A leucine on a strand of the target lay among the helices of the binding site, touched by side chains from every CDR loop of the starting nanobody. The target was a CMP/dCMP deaminase zinc-binding protein from Haliscomenobacter, and the binder was a 113-residue VHH. All structures were computed, and every verdict on binding was a prediction from a modelled interface, not a measurement.

Target sequence: MLNSSLHPFFLRCHELAATSAELGNPPVGAVLIRDGLIIAEGLELARSSGDVTRHAEIEAIRAAVHILKTSDLSDCELITTHEPCVMCAYAIRHYRIRRVVYELAVPTVGGVSSKFPVLSDPTFWEARPVPEIHLGF

Starting nanobody: DVQLVESGGGLVQPGGSLRLSCAASESISGIYYMAWYRQGPGEQRELVAVIRSGGSAAYADSVKGRFTISRDNAKNMVYLLMSNLRPEDTAVYYCNRLGLDPWGQGTQVTVSS

The predicted pose of the binder on its target:
């Protein structure tokens, strides 16, 4: 099953979420996967840093761009504990990430389940493809 | 594998300061997060601080305002400046890549009057 092959990646996301919480932030963690390997990790640091943009998904994307030296993430998958918000959804679309998997919906500001489906609406940004989207449980 | 060697620990009185160092065997410029952890006697290892490659940092509540993490990517070094030390800061201190193997041997910090 698709979700069973992703289990080790969710375990790492949970470790990152615990680290985020230890630093006084919401328990959110994310990883980027390329060719079945974790290439970048993201901690949720927005509260402790006072910088709203330091969501786990954005941190993982920044780390991946830094490591890979490219803005083309179309061969990458994002695994995260929480539904990416509209801000993170924009970045996911911009960088052409091919698949997004998350465990917990966030209907208030989530890019799939909220009133602003930035991640899932193909008409929003025709030049940037909609990723494959899976609720991982 | 990046080997990490911690140093700079010692015996210090309450209210004192120490600067810990962590030497990496390879370039850390491509490593986005570096962190310090500590482990007191009979306790689990706990996170103390983390720093991004761009230099911004975050801290556990127990050390905020007293500890400063920094990194020098050109020298492959990570530092922890500890000020206003308390007996409860007594621990072996480790630098690490967010809990990933391998771990160094750590450096002992003992805060005692």
């Amino acid at each position: 099953m698709l979700n069973s092959s992703l289990h080790p990646f969710f375990l790492r996301c949970h470790e990152l979420a615990a680290t985020s919480a230890e630093l006084g932030n919401p328990p959110v963690g994310a990883v980027l996967i390329r060719d079945g390997l974790i290439i970048a990790e993201g901690l949720e640091l927005a509260r402790s840093s006072g910088d709203v943009t330091r969501h786990a998904e954005i941190e993982a994307i920044r780390a991946a761009v830094h490591i890979l030296k490219t803005s083309d993430l179309s061969d990458c998958e994002l695994i995260t504990t929480h539904e990416p918000c509209v801000m993170c959804a924009y970045a996911i679309r911009h960088y052409r990430i091919r698949r997004v998997v998350y465990e917990l919906a966030v209907p208030t500001v989530g890019g799939v389940s909220s009133k602003f489906p930035v991640l899932s609406d193909p008409t929003f940004w025709e030049a940037r493809p909609v990723p494959e989207i899976h609720l991982g449980f | 594998d990046v080997q990490l060697v911690e140093s700079g620990g010692g015996l210090v009185q309450p209210g004192g300061s120490l600067r810990l160092s962590c030497a990496a065997s390879e370039s850390i410029s491509g490593i986005y997060y570096m962190a310090w952890y500590r482990q007191g006697p009979g306790e689990q290892r706990e996170l103390v601080a983390v720093i991004r490659s761009g230099g911004s940092a975050a801290y556990a509540d127990s050390v905020k305002g007293r500890f400063t993490i920094s990194r020098d990517n050109a020298k492959n070094m990570v530092y922890l400046l500890m000020s206003n030390l308390r007996p409860e800061d007594t621990a072996v201190y480790y630098c690490n890549r967010l809990g990933l193997d391998p771990w160094g041997q750590g450096t002992q910090v003992t805060v005692s009057s």

With each chain numbered sequentially, that leucine was the target's L43. Against it lay the binder's Y33 from CDR1, V50 from CDR2 and L98 from CDR3. Each trial applied one or more replacements to the current lead, the best design up to that point, and was compared with it.

Trial 1 made the replacement Y59F in CDR2, and it came out ahead in the prediction. Tyrosine and phenylalanine both only grazed the target's L23, so the contacts did not explain why removing the hydroxyl helped. F59 was carried forward.

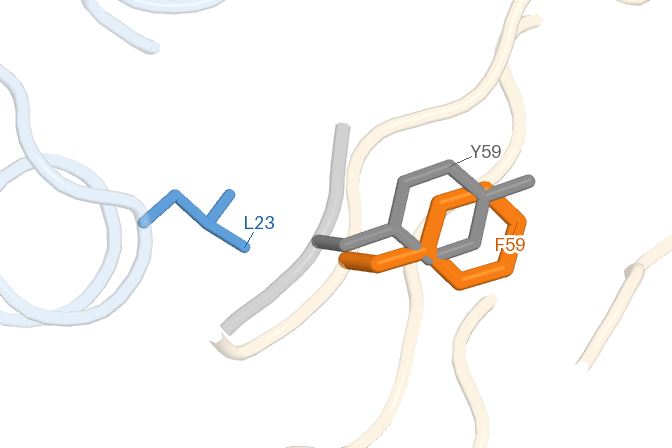
Y59F beside the target's L23, with the old side chain gray, the new one orange and target residues blue. Throughout, dashed lines are the polar contacts of just the one model drawn; a bond that most other predictions lack is treated as absent in the text.

Trial 2 combined S29N, Y32M and Y33F in CDR1, and the modelled interaction got much weaker. In the current lead, the S29 backbone hydrogen-bonded to the target's H66, and Y32 rested on the target's A63. Y33 covered the target's G42 and L43 while hydrogen-bonding to E59 and the L43 backbone. The variant could not be placed reliably and was dropped. Losing the Y33 hydroxyl was a plausible cause, but was not tested alone.

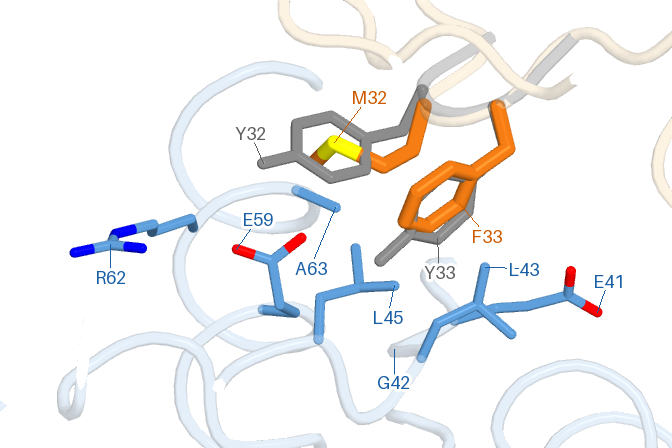
Y33F and Y32M laid onto the current lead's pose, with target residues including L43, E59 and A63.

Trial 3 brought together Y32R and Y33F in CDR1 with L98G in CDR3, and fell far behind in the prediction. No trustworthy pose emerged. Besides lacking the Y33 hydroxyl, this variant had lost the leucine side chain that lay against the target's L43. Glycine may also have loosened the backbone that bonded to the target's R12.

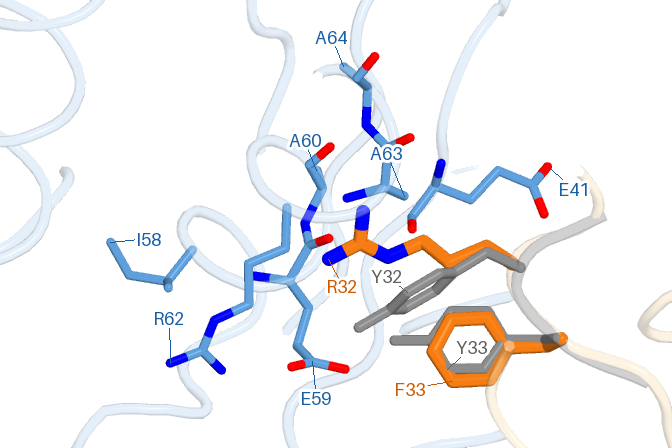
Y33F and Y32R laid onto the current lead's pose, near the target's E41, E59, R62 and A63.

Trial 4 tested R52K in CDR2, and the prediction was essentially unchanged. Arginine had formed a salt bridge with the target's E59 and leaned on its L45 and R54, despite sharing a positive charge with the latter. Lysine kept the bridge, lost the packing and sat near the target's R54 and R62. Either residue thus met both attraction and repulsion. The current lead kept R52.

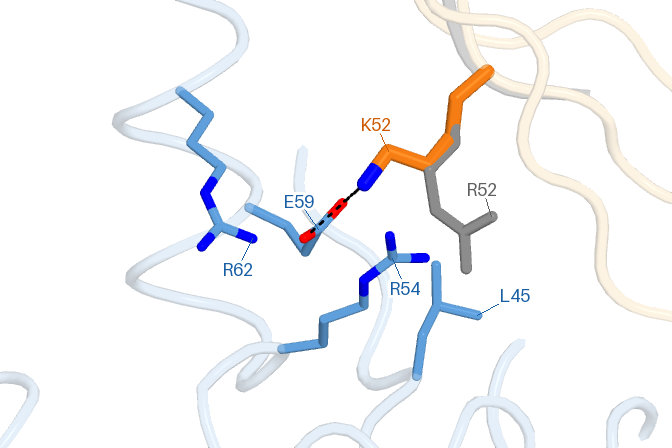
R52K among the target's L45, R54, E59 and R62.

Trial 5 introduced G30D in CDR1 with R52H and A58E in CDR2, and the modelled interaction got stronger. Where glycine had only brushed the target's I67, D30 formed a salt bridge with its K69. H52 gave up the bridge to the target's E59 and merely skimmed R54, easing the crowding of positive charges.

At binder position 58, alanine had rested only on the target's L23. Glutamate extended along L45, S48 and S49 as well, hydrogen-bonding to S48 and pairing with R54. A better match to the target's basic residues and broader packing could both have contributed, although this trial could not divide the credit. All three replacements entered the current lead.

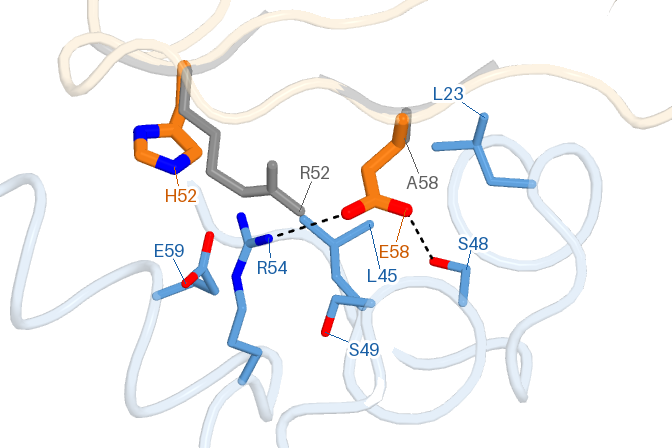
A58E and R52H with the target's L23, L45, S48, S49, R54 and E59.

Trial 6, S53R in CDR2, came out level in the prediction. Serine had scarcely reached the target's H66, whereas arginine lay against it and formed a hydrogen bond. The binder's D30 also gained a bond to that histidine, but the S29 backbone lost its own. The gains and the loss apparently offset each other, and S53 stayed.

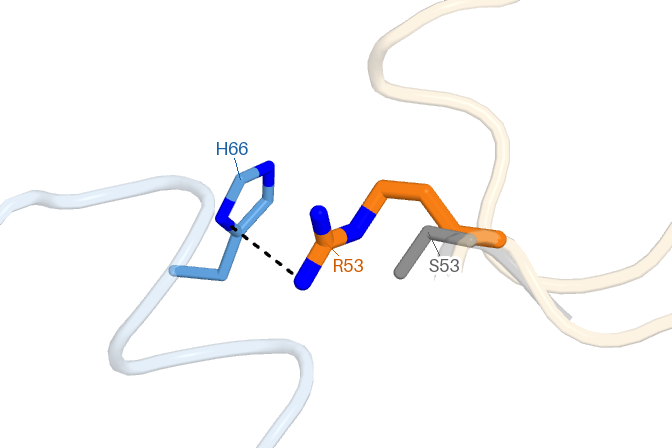
S53R next to the target's H66.

Trial 7 joined Y32P, Y33I and E58A, and the modelled interaction weakened. The binder shifted, bringing P32 against the target's E41 and I33 against its E41 and L43, while A58 retained only the target's L45. The polar contacts of Y33 and E58 disappeared, as did the backbone hydrogen bonds from the binder's S29 and L98. New packing by its V50 and H52 evidently did not compensate, and the variant was set aside.

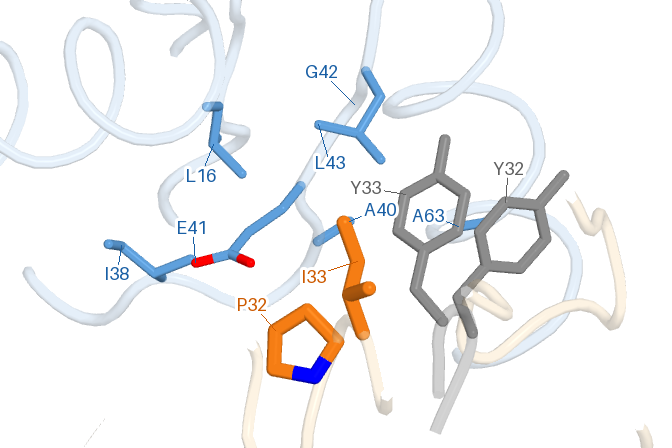
Y33I and Y32P with target residues including E41, G42, L43 and A63.

Trial 8 made the single replacement Y32H, which came out behind in the prediction. Histidine still rested on the target's A63, but the binder's S29 lost its backbone bond to the target's H66. The smaller, more polar ring may have supported CDR1 less well against that helix, and Y32 was retained.

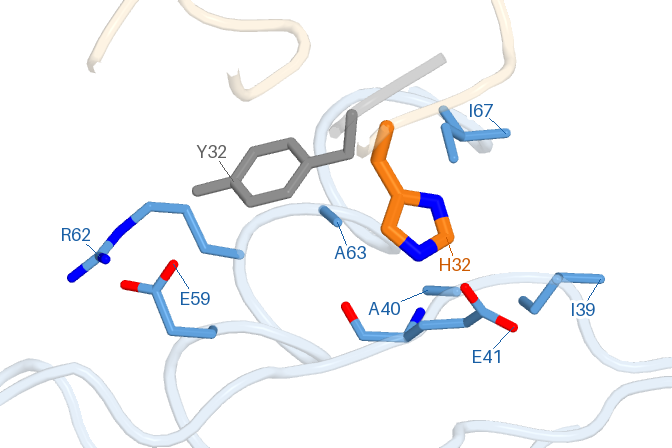
Y32H near target residues including E41, E59, R62, A63 and I67.

In trial 9, E58Q left the modelled interaction about as strong as before. Glutamine kept the same packing and the hydrogen bond to the target's S48. It lost the salt bridge but bonded to the backbone of the target's S49, while the binder's S56 picked up a hydrogen bond to the target's R54. This suggested that the charge was dispensable when length and hydrogen bonding were preserved. The current lead kept E58.

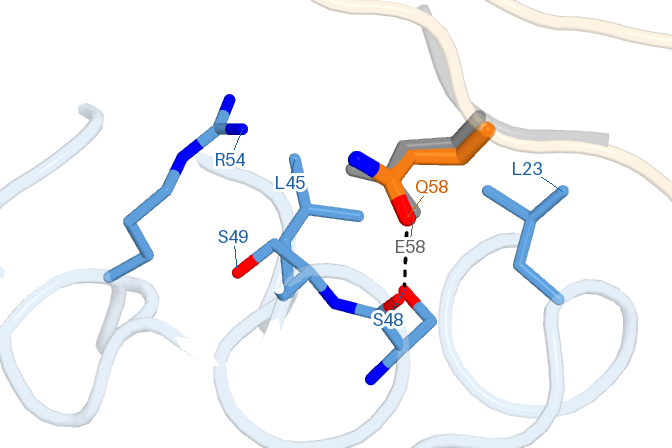
E58Q with the target's L23, L45, S48, S49 and R54.

Trial 10 combined S29N, S53G and E58K, and the prediction put it far behind. Its pose was too uncertain for new contacts to be read. Lysine would have placed a positive charge where glutamate had paired with the target's R54, a likely source of repulsion. The other two replacements altered residues near the target's H66 and could have shared the blame.

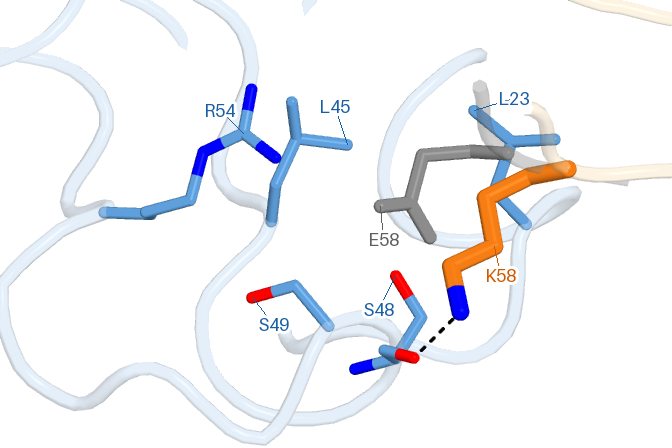
E58K and the target's L23, L45, S48, S49 and R54.

With D30R, Y33F and L98V in trial 11, the modelled interaction became much weaker. R30 found no lasting partner in place of the target's K69. F33 lay against the target's L16, E41 and L43 without the tyrosine's hydrogen bonds. V98 kept the backbone bond to the target's R12 but packed against T19 instead of L43. The whole binder moved, losing its bonds from S29 to the target's H66 and from E58 to the target's S48, so the effects spread beyond the replaced positions.

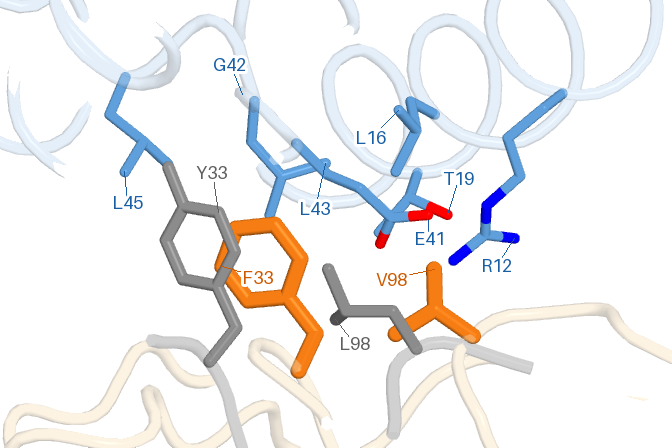
Y33F and L98V with target residues including R12, L16, T19, E41 and L43.

Trial 12 tried Y32F, E58L and L98F together, and came out far behind in the prediction. No dependable pose was found. Leucine could not have made the side-chain bonds that E58 formed with the target's S48 and R54, and phenylalanine may have fitted poorly at binder position 98. Neither explanation was isolated, and the current lead stood.

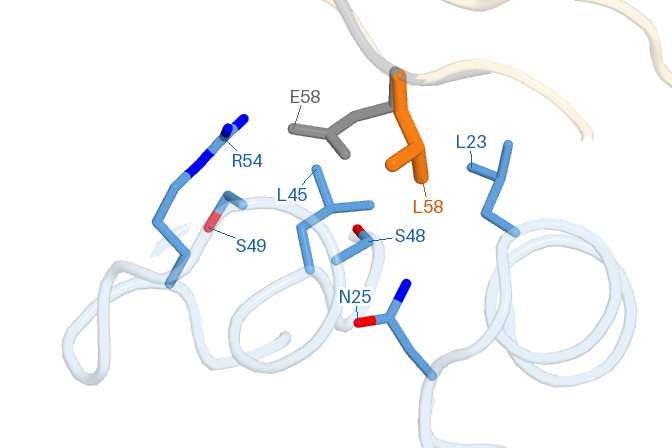
E58L laid onto the current lead's pose, with target residues including L23, L45, S48 and R54.

Trial 13 tested L98M alone in CDR3, and the modelled interaction got weaker. Methionine preserved the backbone bond to the target's R12 and the packing against L43, and even reached T19. The contacts therefore did not account for the loss, though a more flexible side chain can cost more to hold in place. L98 stayed.

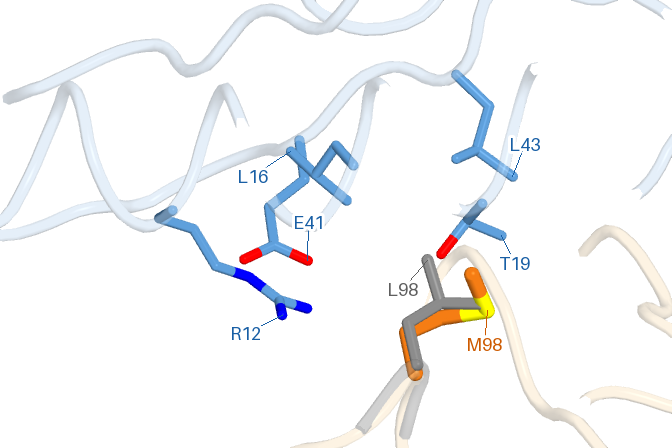
L98M among the target's R12, L16, T19, E41 and L43.

Trial 14 made the replacement H52T in CDR2, which moved ahead in the prediction. Histidine had only skimmed the target's R54, and threonine made similarly faint contact with R54 and E59. Nearby, however, the binder's E58 gained a hydrogen bond to the backbone of the target's S49. The smaller residue may have helped indirectly by letting CDR2 settle. T52 joined the current lead.

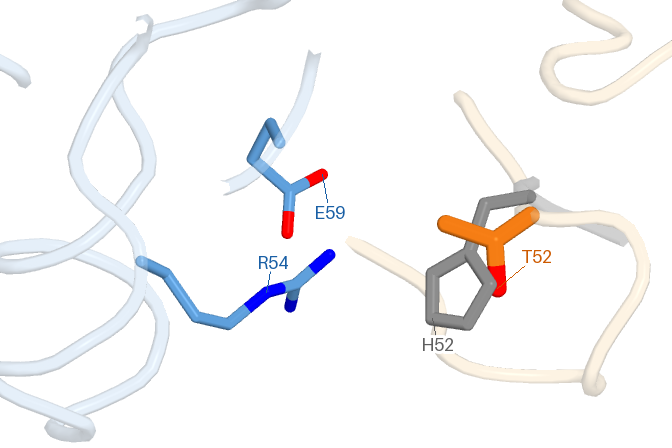
H52T beside the target's R54 and E59.

Trial 15 reversed a charge in CDR3 with R97E, and came out behind in the prediction. An acid might have seemed a natural partner for the target's R12, but neither side chain did more than graze it. The contacts offered no explanation for the result, and R97 was kept.

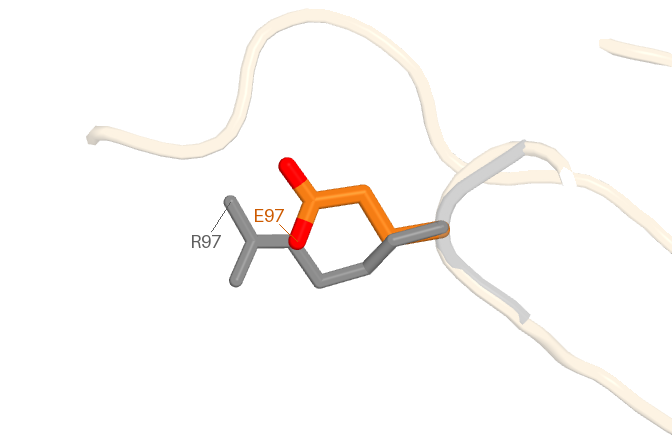
R97E, with no target residue close enough to be drawn.

Trial 16 introduced Y32A, and the modelled interaction weakened sharply. Alanine hardly reached the target's A63, where the ring had rested. Farther away, the backbone of the binder's framework residue L47 lost its bond to the target's E22, and E58 lost its bond to the target's S49. Bulk at position 32 apparently helped seat the binder across the site, and the tyrosine remained.

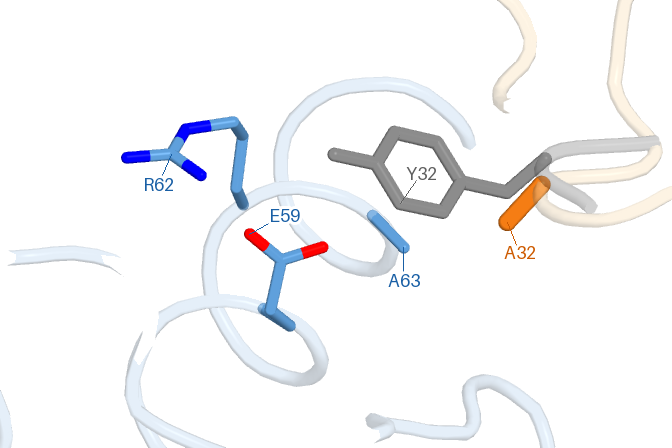
Y32A with the target's E59, R62 and A63.

In trial 17, E58A restored the starting residue and fell behind in the prediction. Alanine made only glancing contact with the target's L23, L45 and S48, and both the hydrogen bonds and the salt bridge to R54 were gone. This single replacement showed that E58 contributed in its own right, probably through its reach and polar tip, given that glutamine had served about as well.

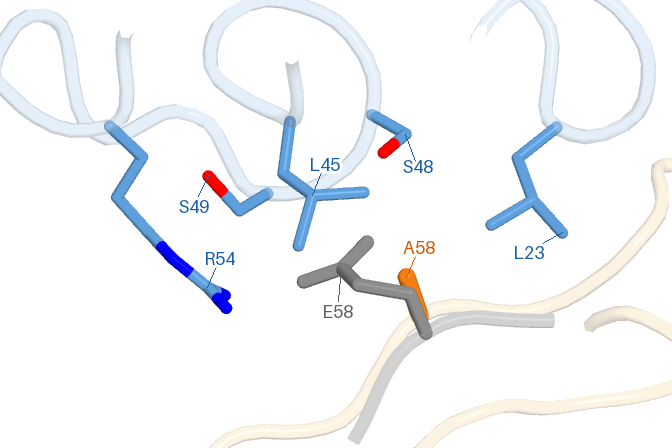
E58A with the target's L23, L45, S48, S49 and R54.

Trial 18 tested Y32R alone, and the prediction barely moved. Arginine kept the packing against the target's A63 and added a salt bridge to its E59, but came close to its positively charged R54 and R62. The binder's E58 also lost its bond to the target's S49 backbone. A long side chain seemed able to stand in for the ring, with no net benefit from its charge. The current lead kept Y32.

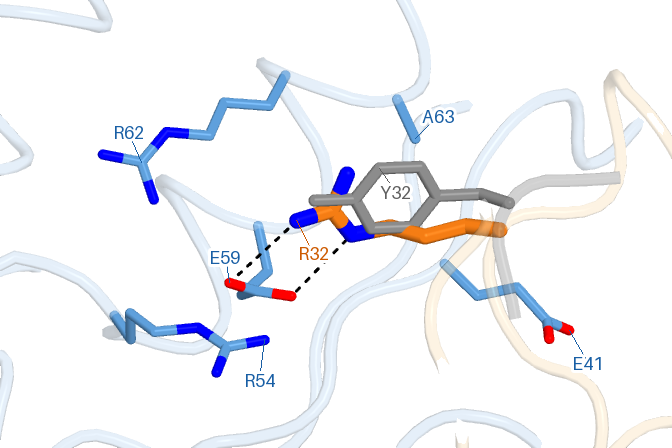
Y32R among the target's E41, R54, E59, R62 and A63.

The best design overall was the one from trial 14. It carried G30D, R52T, A58E and Y59F relative to the starting nanobody, came out far ahead of it in the prediction, and had a confidently modelled interface.

Final nanobody: DVQLVESGGGLVQPGGSLRLSCAASESISDIYYMAWYRQGPGEQRELVAVITSGGSAEFADSVKGRFTISRDNAKNMVYLLMSNLRPEDTAVYYCNRLGLDPWGQGTQVTVSS

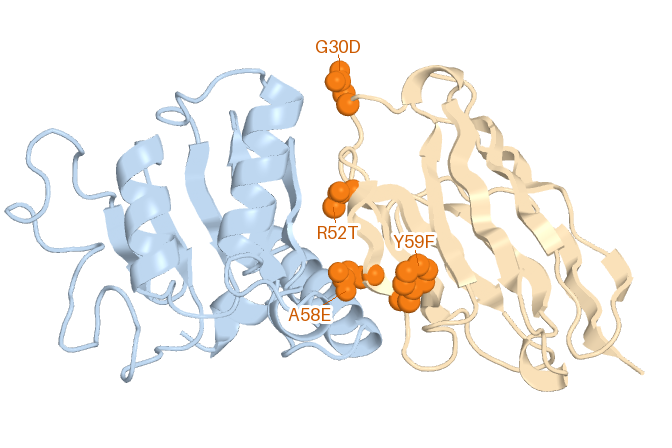
The whole final complex, with the target pale blue, the binder pale orange and the side chains that differ from the start as orange spheres.

The predictions favored a binder that covered the target's L43 with Y33, V50 and L98. Tyrosine at 33 supplied both packing and hydrogen bonds, and every variant lacking it fell behind, though always alongside other replacements. Leucine was preferred to methionine at 98. Binder position 32 called for a large side chain against the target's A63, with tyrosine and arginine about equal, histidine poorer and alanine much poorer.

In CDR2, the predictions favored glutamate or glutamine at 58, long enough to lie along the target's L23 and L45 and bond to S48. They also preferred threonine to histidine at binder position 52, and phenylalanine to tyrosine at 59. Around the rim, the best design set its S29 backbone against the target's H66, D30 against K69, L47 against E22 and L23, and L100 against R12. The clearest things to avoid were shrinking binder positions 32 or 58 and placing glutamate at 97. Lysine or leucine at 58 also looked unfavorable, though that evidence came only from combined replacements.